Client: The site I want to bind is crowded with lysines and arginines and offers little exposed hydrophobic surface. How does a binder grip side chains that are flexible, charged and comfortable in water? The target is a phage integrase SAM-like domain-containing protein from Aeromonas.

Target sequence: MNKQTNKRTVQKQKTKHNTVRSVIVDEHSLASAIRQHLEIKKYQYAQTTYDISKRKAEQLIKWIGDKPLTSYRASDIELLVVRFCNKKYKGNTINQYLDILRQVFARAVSDGVIHTSPMDGIKKM

The starting minibinder, 64 residues long: NSAEERLLRALLEMQRKLDRMEEEVEKSEEGESEEGKRLAEEYRSKAEMLDEMAALVAKRIRAQ

Backbone model:
Amino acid sequence: MNKQTNKRTVQKQKTKHNTVRSVIVDEHSLASAIRQHLEIKKYQYAQTTYDISKRKAEQLIKWIGDKPLTSYRASDIELLVVRFCNKKYKGNTINQYLDILRQVFARAVSDGVIHTSPMDGIKKM
Amino acid sequence: NSAEERLLRALLEMQRKLDRMEEEVEKSEEGESEEGKRLAEEYRSKAEMLDEMAALVAKRIRAQ
Repeated sequence: MNKQTNKRTVQKQKTKHNTVRSVIVDEHSLASAIRQHLEIKKYQYAQTTYDISKRKAEQLIKWIGDKPLTSYRASDIELLVVRFCNKKYKGNTINQYLDILRQVFARAVSDGVIHTSPMDGIKKM
Repeated sequence: NSAEERLLRALLEMQRKLDRMEEEVEKSEEGESEEGKRLAEEYRSKAEMLDEMAALVAKRIRAQ
């Protein structure tokens, strides 16, 4: 449903937000953003840290799917956390995956691909 | 290529294998049974333990 109140809504009144999302979004999926995150880490961190991060990122891509960055909502991330909890993952493990997502979405905000991160309301375990 | 670097790579390879084994159990008919859930949890628990070991080994490599 359209959300018009004092925020930009999808109903026809706030075209600036929709235009930015429409023009930019189709080139940037979450899986590709995670892979880009890895490439940056390859050159920023010690090889051992990169190797550990690479395994986690590869697993995360298998779990989260490959949708445009703009299509993710906090509820999508909450469902992922529920899946981790149902599989009895330790909280620290869940946090390590969430940290990858925080960095990926933060870069997407910084790059102007999305306006706000779906991670903003996601608490640490 | 020190012995510790080979150990780190082996730990990471074992983690990937355990990840695949967990995934295969979850996809199977037995994956929804209590026994399948317990087995998948065992693979995940072992992978988490190896992750902790990999972090320790990586710390030792960096300290050299």

Consultant: Each contact has to repay the cost of displacing that water. This binder approaches the problem by laying two helices against a mostly helical site. Every structure and binding outcome here comes from prediction, and none from measurement.

Client: What happens with lysine in place of Glu26 on the binder's first helix and valine in place of Glu48 on its second?

Consultant: Computed binding goes down sharply. Glu26 forms a salt bridge with target Lys87, while Glu48 hydrogen bonds to target Thr93 and the Lys90 backbone. The variant has no reliable docking position. Lysine probably brings repulsion, and valine cannot make those hydrogen bonds, but their effects cannot be separated.

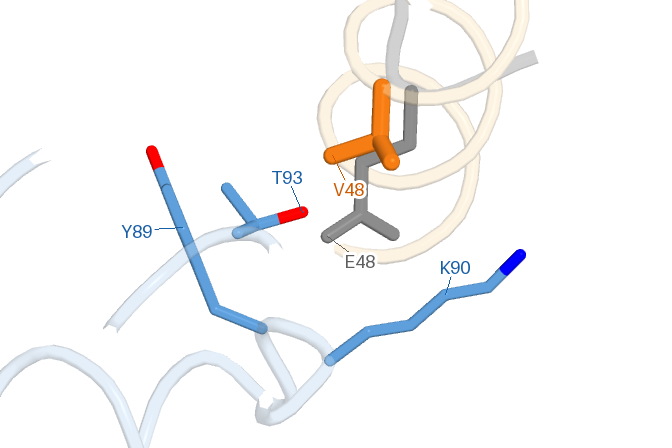
Valine (orange) in place of Glu48 (gray), overlaid on the earlier pose, with target Tyr89, Lys90 and Thr93 (blue). In every panel, a dashed line is a polar contact in that particular model; the discussion ignores those that don't recur across predictions.

Client: And methionine in place of Arg44, on the second helix?

Consultant: It scores far below the starting design. Arg44 lies against target Lys87, Lys88 and Tyr89 and hydrogen bonds to the backbone of both lysines. Methionine is long but lacks side-chain donors, which may be why this variant's placement becomes uncertain.

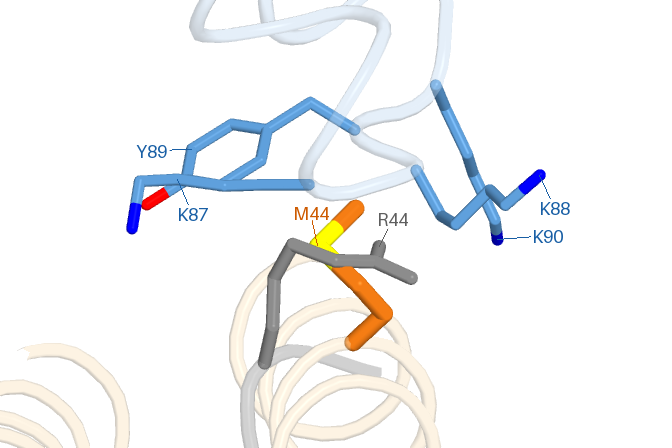
Methionine in place of Arg44, overlaid on the earlier pose, with target Lys87 through Lys90.

Client: What about glutamate in place of Arg44?

Consultant: Predicted affinity is much lower, and no convincing complex emerges. An acid might seem suited to the target's lysines, but glutamate cannot donate hydrogen bonds to their backbone carbonyls and may repel those oxygens. The starting sequence remains the working design.

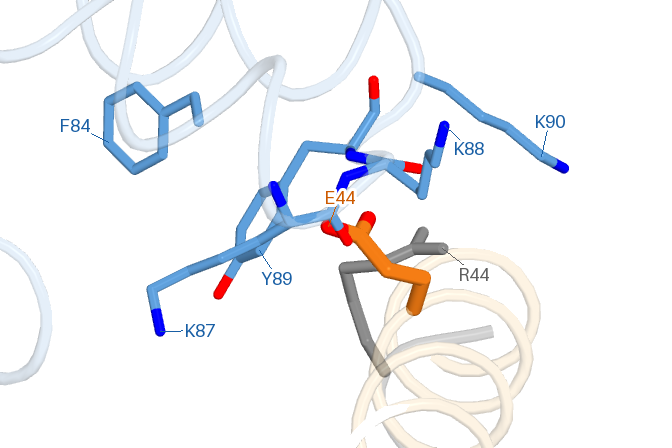
Glutamate in place of Arg44, overlaid on the earlier pose, with target Phe84 and Lys87 through Lys90.

Client: How does methionine in place of Gln15, on the first helix, fare?

Consultant: It is predicted to strengthen binding greatly and joins the working design. Both side chains rest on target Arg55, but methionine plausibly suits the arginine's hydrocarbon stem better than a polar amide does. Binder Leu8 also gains contact with target Ile52, while binder Asp51 loses its salt bridge to Arg55.

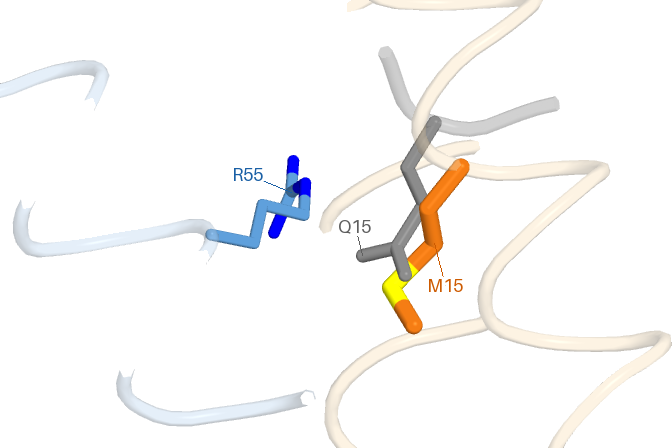
Methionine in place of Gln15, beside target Arg55.

Client: Suppose we put glutamate in place of Leu8 on the first helix, with leucine in place of Glu41 and glycine in place of Asp51 on the second?

Consultant: The predicted effect is strongly negative, leaving no dependable binding arrangement. In the working design, Leu8 covers target Thr48 and Ile52, Glu41 meets target Lys88, and binder Asp51 pairs with target Lys56. Charge on a nonpolar patch, a lost salt bridge and glycine's tendency to loosen helices could all contribute.

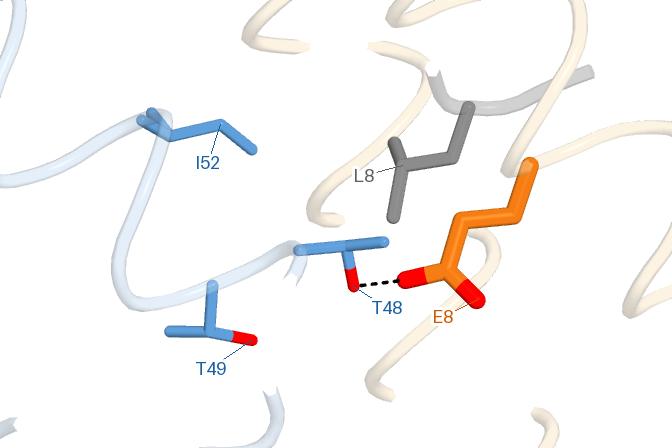
Glutamate in place of Leu8, with target Thr48, Thr49 and Ile52.

Client: Along the first helix, what about asparagine in place of Leu12, asparagine in place of Asp19 and methionine in place of Glu26?

Consultant: That variant scores far below the working design. Leu12 sits against target Asp51 and Arg55, while Asp19 and Glu26 pair with target Arg55 and Lys87, respectively. The altered binder cannot be placed with confidence, perhaps because hydrophobic contact and charge pairing go together.

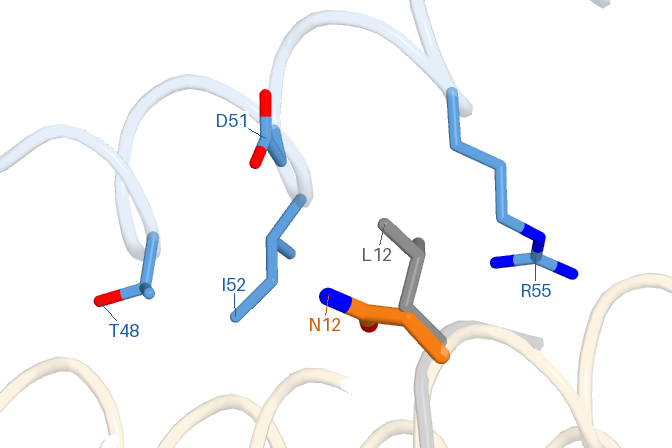
Asparagine in place of Leu12, overlaid on the earlier pose, with target Asp51, Ile52 and Arg55.

Client: And aspartate in place of Glu48?

Consultant: Computed binding goes down. Glutamate nestles against target Tyr89 and hydrogen bonds to the target's Lys90 backbone and Thr93, whereas aspartate only grazes Lys90 and Thr93. The charge is the same but the side chain is one carbon shorter, so reach appears to matter.

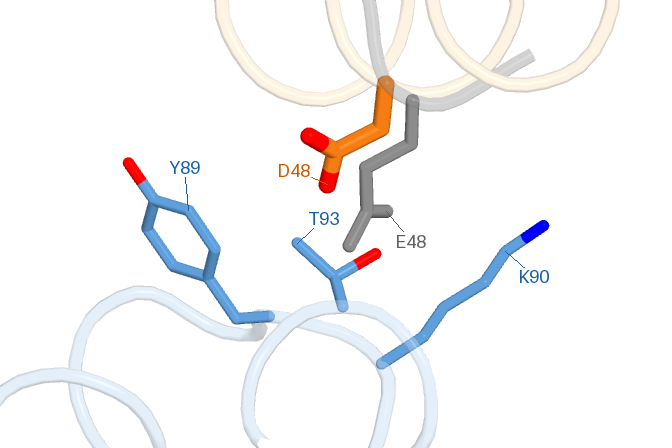
Aspartate in place of Glu48, with target Tyr89, Lys90 and Thr93.

Client: What comes of tyrosine in place of Asp19, with isoleucine in place of Ala55 on the second helix?

Consultant: Together they are predicted to weaken binding severely. Asp19 pairs with target Arg55, and binder Ala55 just brushes target Ile52. With both enlarged, the docking is uncertain. Losing the salt bridge or crowding the interface could explain that, but neither replacement is isolated.

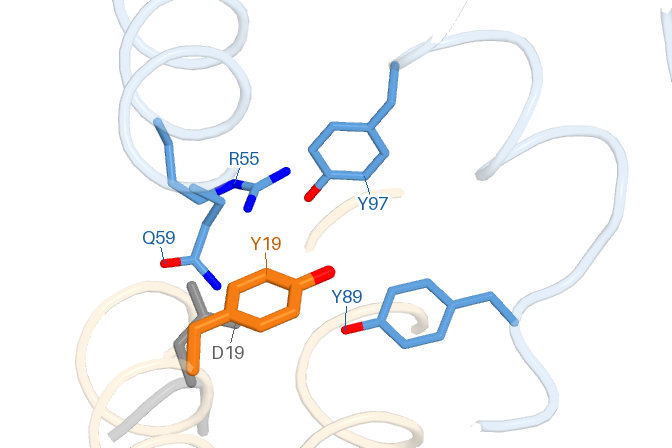
Tyrosine in place of Asp19, with target Arg55, Gln59, Tyr89 and Tyr97.

Client: How about isoleucine in place of Glu52, on the second helix?

Consultant: Predicted affinity is lower. Glu52 forms a salt bridge with target Lys90, while isoleucine finds no lasting partner, suggesting that the charge pair is useful. The working design still carries only the Met15 replacement.

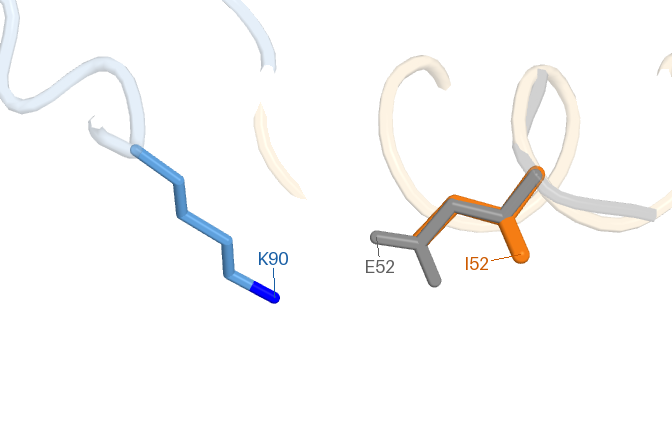
Isoleucine in place of Glu52, with target Lys90.

Client: What about alanine in place of Arg44 together with glutamine in place of Ala55?

Consultant: Computed binding goes up, and both are carried forward. In the preceding working design, Arg44 bonds to the backbone of target Lys87 but also sits near its positive charge. Alanine removes that conflict and still touches target Tyr89. Gln55 settles against target Ile52 and hydrogen bonds to target Gln96.

Charge relief alone seems insufficient, since methionine and glutamate also remove the positive charge. Alanine's small size may help, Gln55 may outweigh a loss, or Met15 may make the position more tolerant.

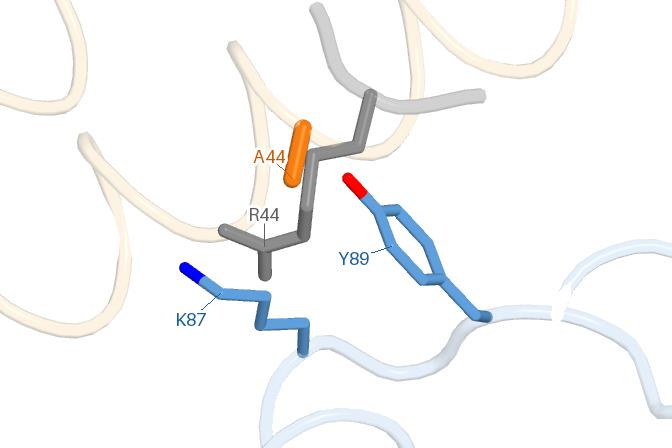
Alanine in place of Arg44, with target Lys87 and Tyr89.

Client: And tyrosine in place of Arg16, on the first helix?

Consultant: The predicted effect is positive, so tyrosine stays. Although Arg16 contacts the target in the starting design, it has no consistent partner by this stage. Tyrosine lies against target Arg55 and hydrogen bonds to target Glu58. A flat ring tipped with a hydroxyl seems well matched to those neighbors.

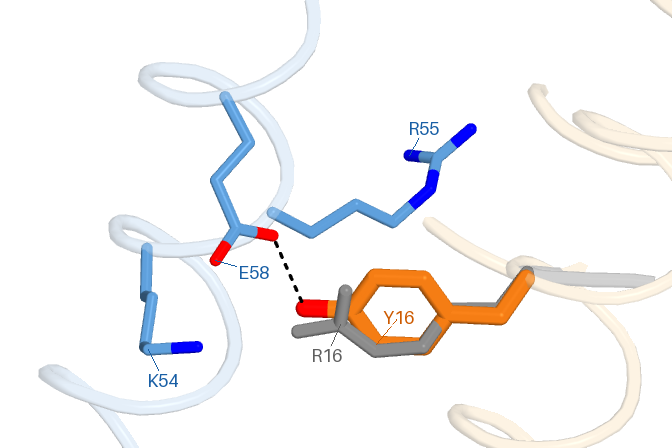
Tyrosine in place of Arg16, with target Lys54, Arg55 and Glu58.

Client: What happens with phenylalanine in place of Leu8, plus alanine in place of Leu56 and glutamate in place of Arg62 toward the second helix's end?

Consultant: This variant scores above the working design and succeeds it. Leu8 now touches only target Thr48, whereas Phe8 spans target Thr48, Asp51 and Ile52. Glu62 keeps arginine's contacts with target Ala46 and Thr49, adding hydrogen bonds to Thr48 and the Thr49 backbone. Binder position 56 has no steady contact either way.

Elsewhere, binder Arg9 gains a salt bridge to target Asp51, while binder Leu12 and Ile61 lose some packing. The broader ring and added hydrogen bonds are plausible contributors, though no single replacement can take the credit.

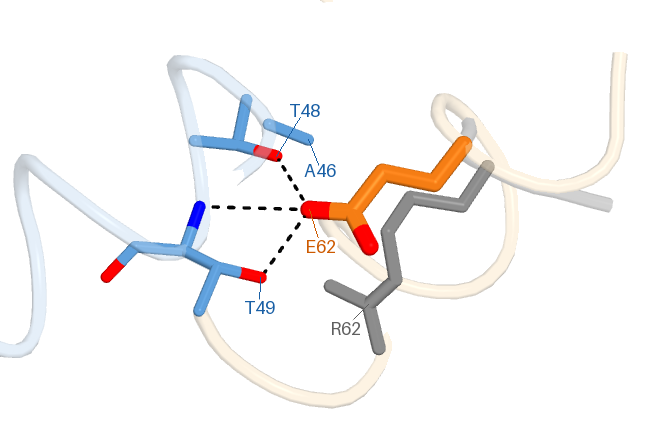
Glutamate in place of Arg62, with target Ala46, Thr48 and Thr49.

Client: How does aspartate in place of Glu41 compare?

Consultant: Predicted affinity is essentially unchanged, and Glu41 is retained. Glutamate skims target Asn86, Lys87 and Lys88, while aspartate makes a salt bridge with Lys87. However, binder Glu48 loses its hydrogen bond to the target's Lys90 backbone, so gains and losses may cancel.

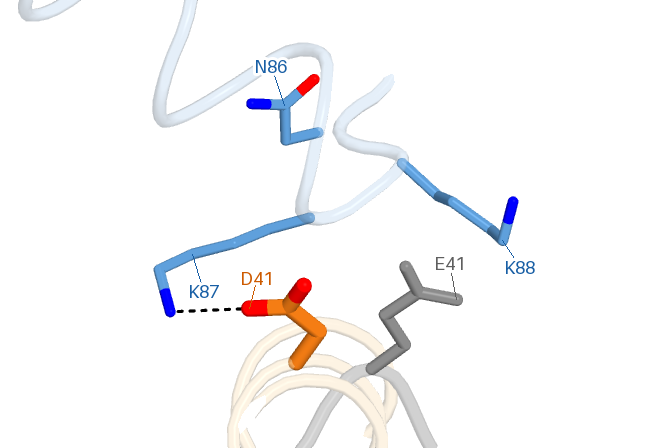
Aspartate in place of Glu41, with target Asn86, Lys87 and Lys88.

Client: And methionine in place of Glu23, on the first helix?

Consultant: Computed binding stays about level, so the working design keeps Glu23. A salt bridge with target Lys62 gives way to packing against the same lysine, and binder Glu26 gains contact with target Trp63. The two arrangements appear to be worth about the same.

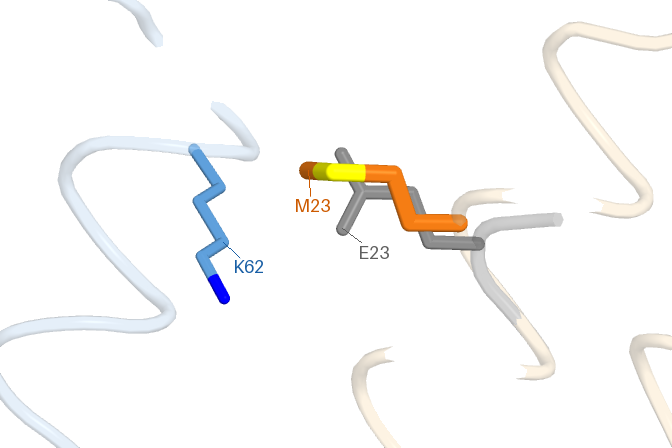
Methionine in place of Glu23, beside target Lys62.

Client: On the second helix, what about glutamine in place of Ala47, histidine in place of Asp51 and leucine in place of Glu62?

Consultant: They are predicted to weaken binding greatly, with no trustworthy placement on the target. Ala47 lightly touches target Arg55, binder Asp51 pairs with target Lys56, and Glu62 bonds to target Thr48 and Thr49. Histidine is mostly neutral and leucine's side chain cannot hydrogen bond, so losing the acids is a likely cause, though glutamine's bulk may also matter.

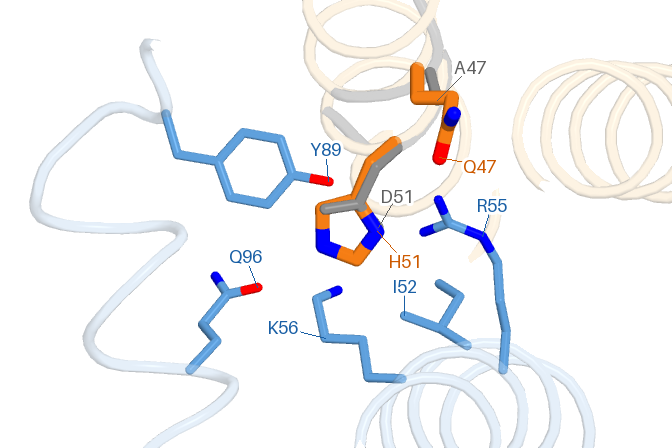
Histidine in place of Asp51 and glutamine in place of Ala47, overlaid on the earlier pose, with target Ile52, Arg55 and Lys56.

Client: What about serine in place of Phe8, with lysine in place of Ala58 on the second helix?

Consultant: Predicted affinity is far lower, and neither is kept. Serine scarcely reaches target Thr48, giving up the ring's broad coverage. Lys58 meets target Thr49, whereas alanine grazes target Thr48 and Ile52. Farther away, binder Ala44 loses contact with target Tyr89, and binder Glu48 loses its backbone bond to target Lys90, hinting that the whole binder shifts.

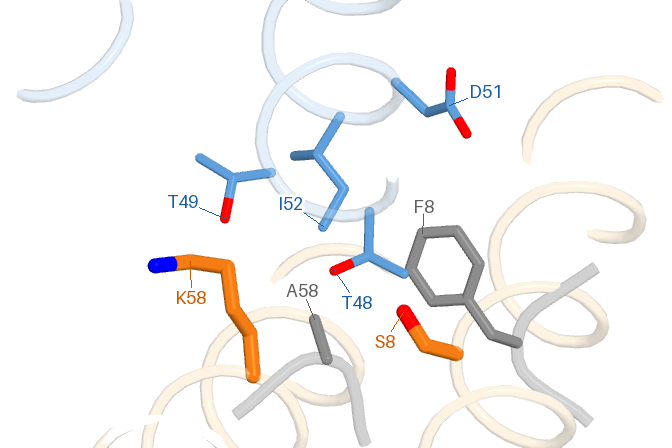
Serine in place of Phe8 and lysine in place of Ala58, with target Thr48, Thr49, Asp51 and Ile52.

Client: Which design comes out best overall?

Consultant: The one carrying Phe8, Met15, Tyr16, Ala44, Gln55, Ala56 and Glu62. Its predicted affinity is far higher than the starting design's, and its interface is modelled with confidence.

Final sequence: NSAEERLFRALLEMMYKLDRMEEEVEKSEEGESEEGKRLAEEYASKAEMLDEMAQAVAKRIEAQ

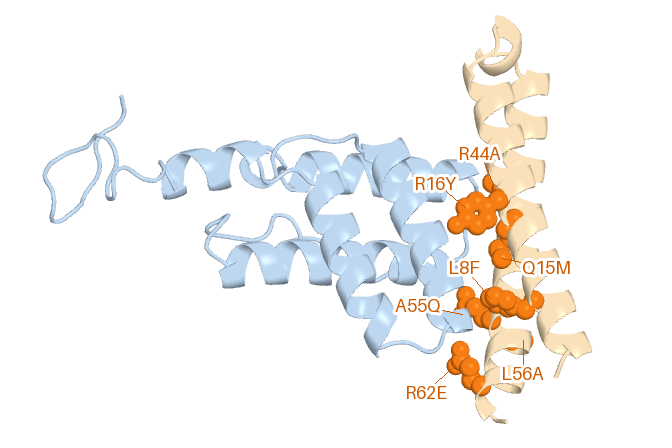
The final complex, with the target pale blue, the binder pale orange and side chains that differ from the start as orange spheres.

Client: So what does this target want from a binder?

Consultant: The predictions favor substantial packing side chains on the first helix: Phe8 over target Thr48 and Ile52, Leu12 beside it, and Met15 and Tyr16 against target Arg55. Around them, they favor acids facing the target's positive charges, with binder Asp19, Glu26, Asp51 and Glu52 meeting target Arg55, Lys87, Lys56 and Lys90, respectively. Binder position 48 appears to need glutamate's length to reach the target's Lys90 backbone and Thr93.

Small Ala44 and hydrogen-bonding Gln55 and Glu62 complete the binder's face, while positions 23 and 41 show some tolerance. The evidence is cleanest for Met15, Tyr16, Glu48 and Glu52, each supported by a single replacement.

The predictions argue against shortening Glu48, making position 52 hydrophobic, or putting methionine or glutamate alone at position 44. They also disfavor combinations that make position 8 small or charged, or that strip the acids from positions 19, 26, 51 and 62.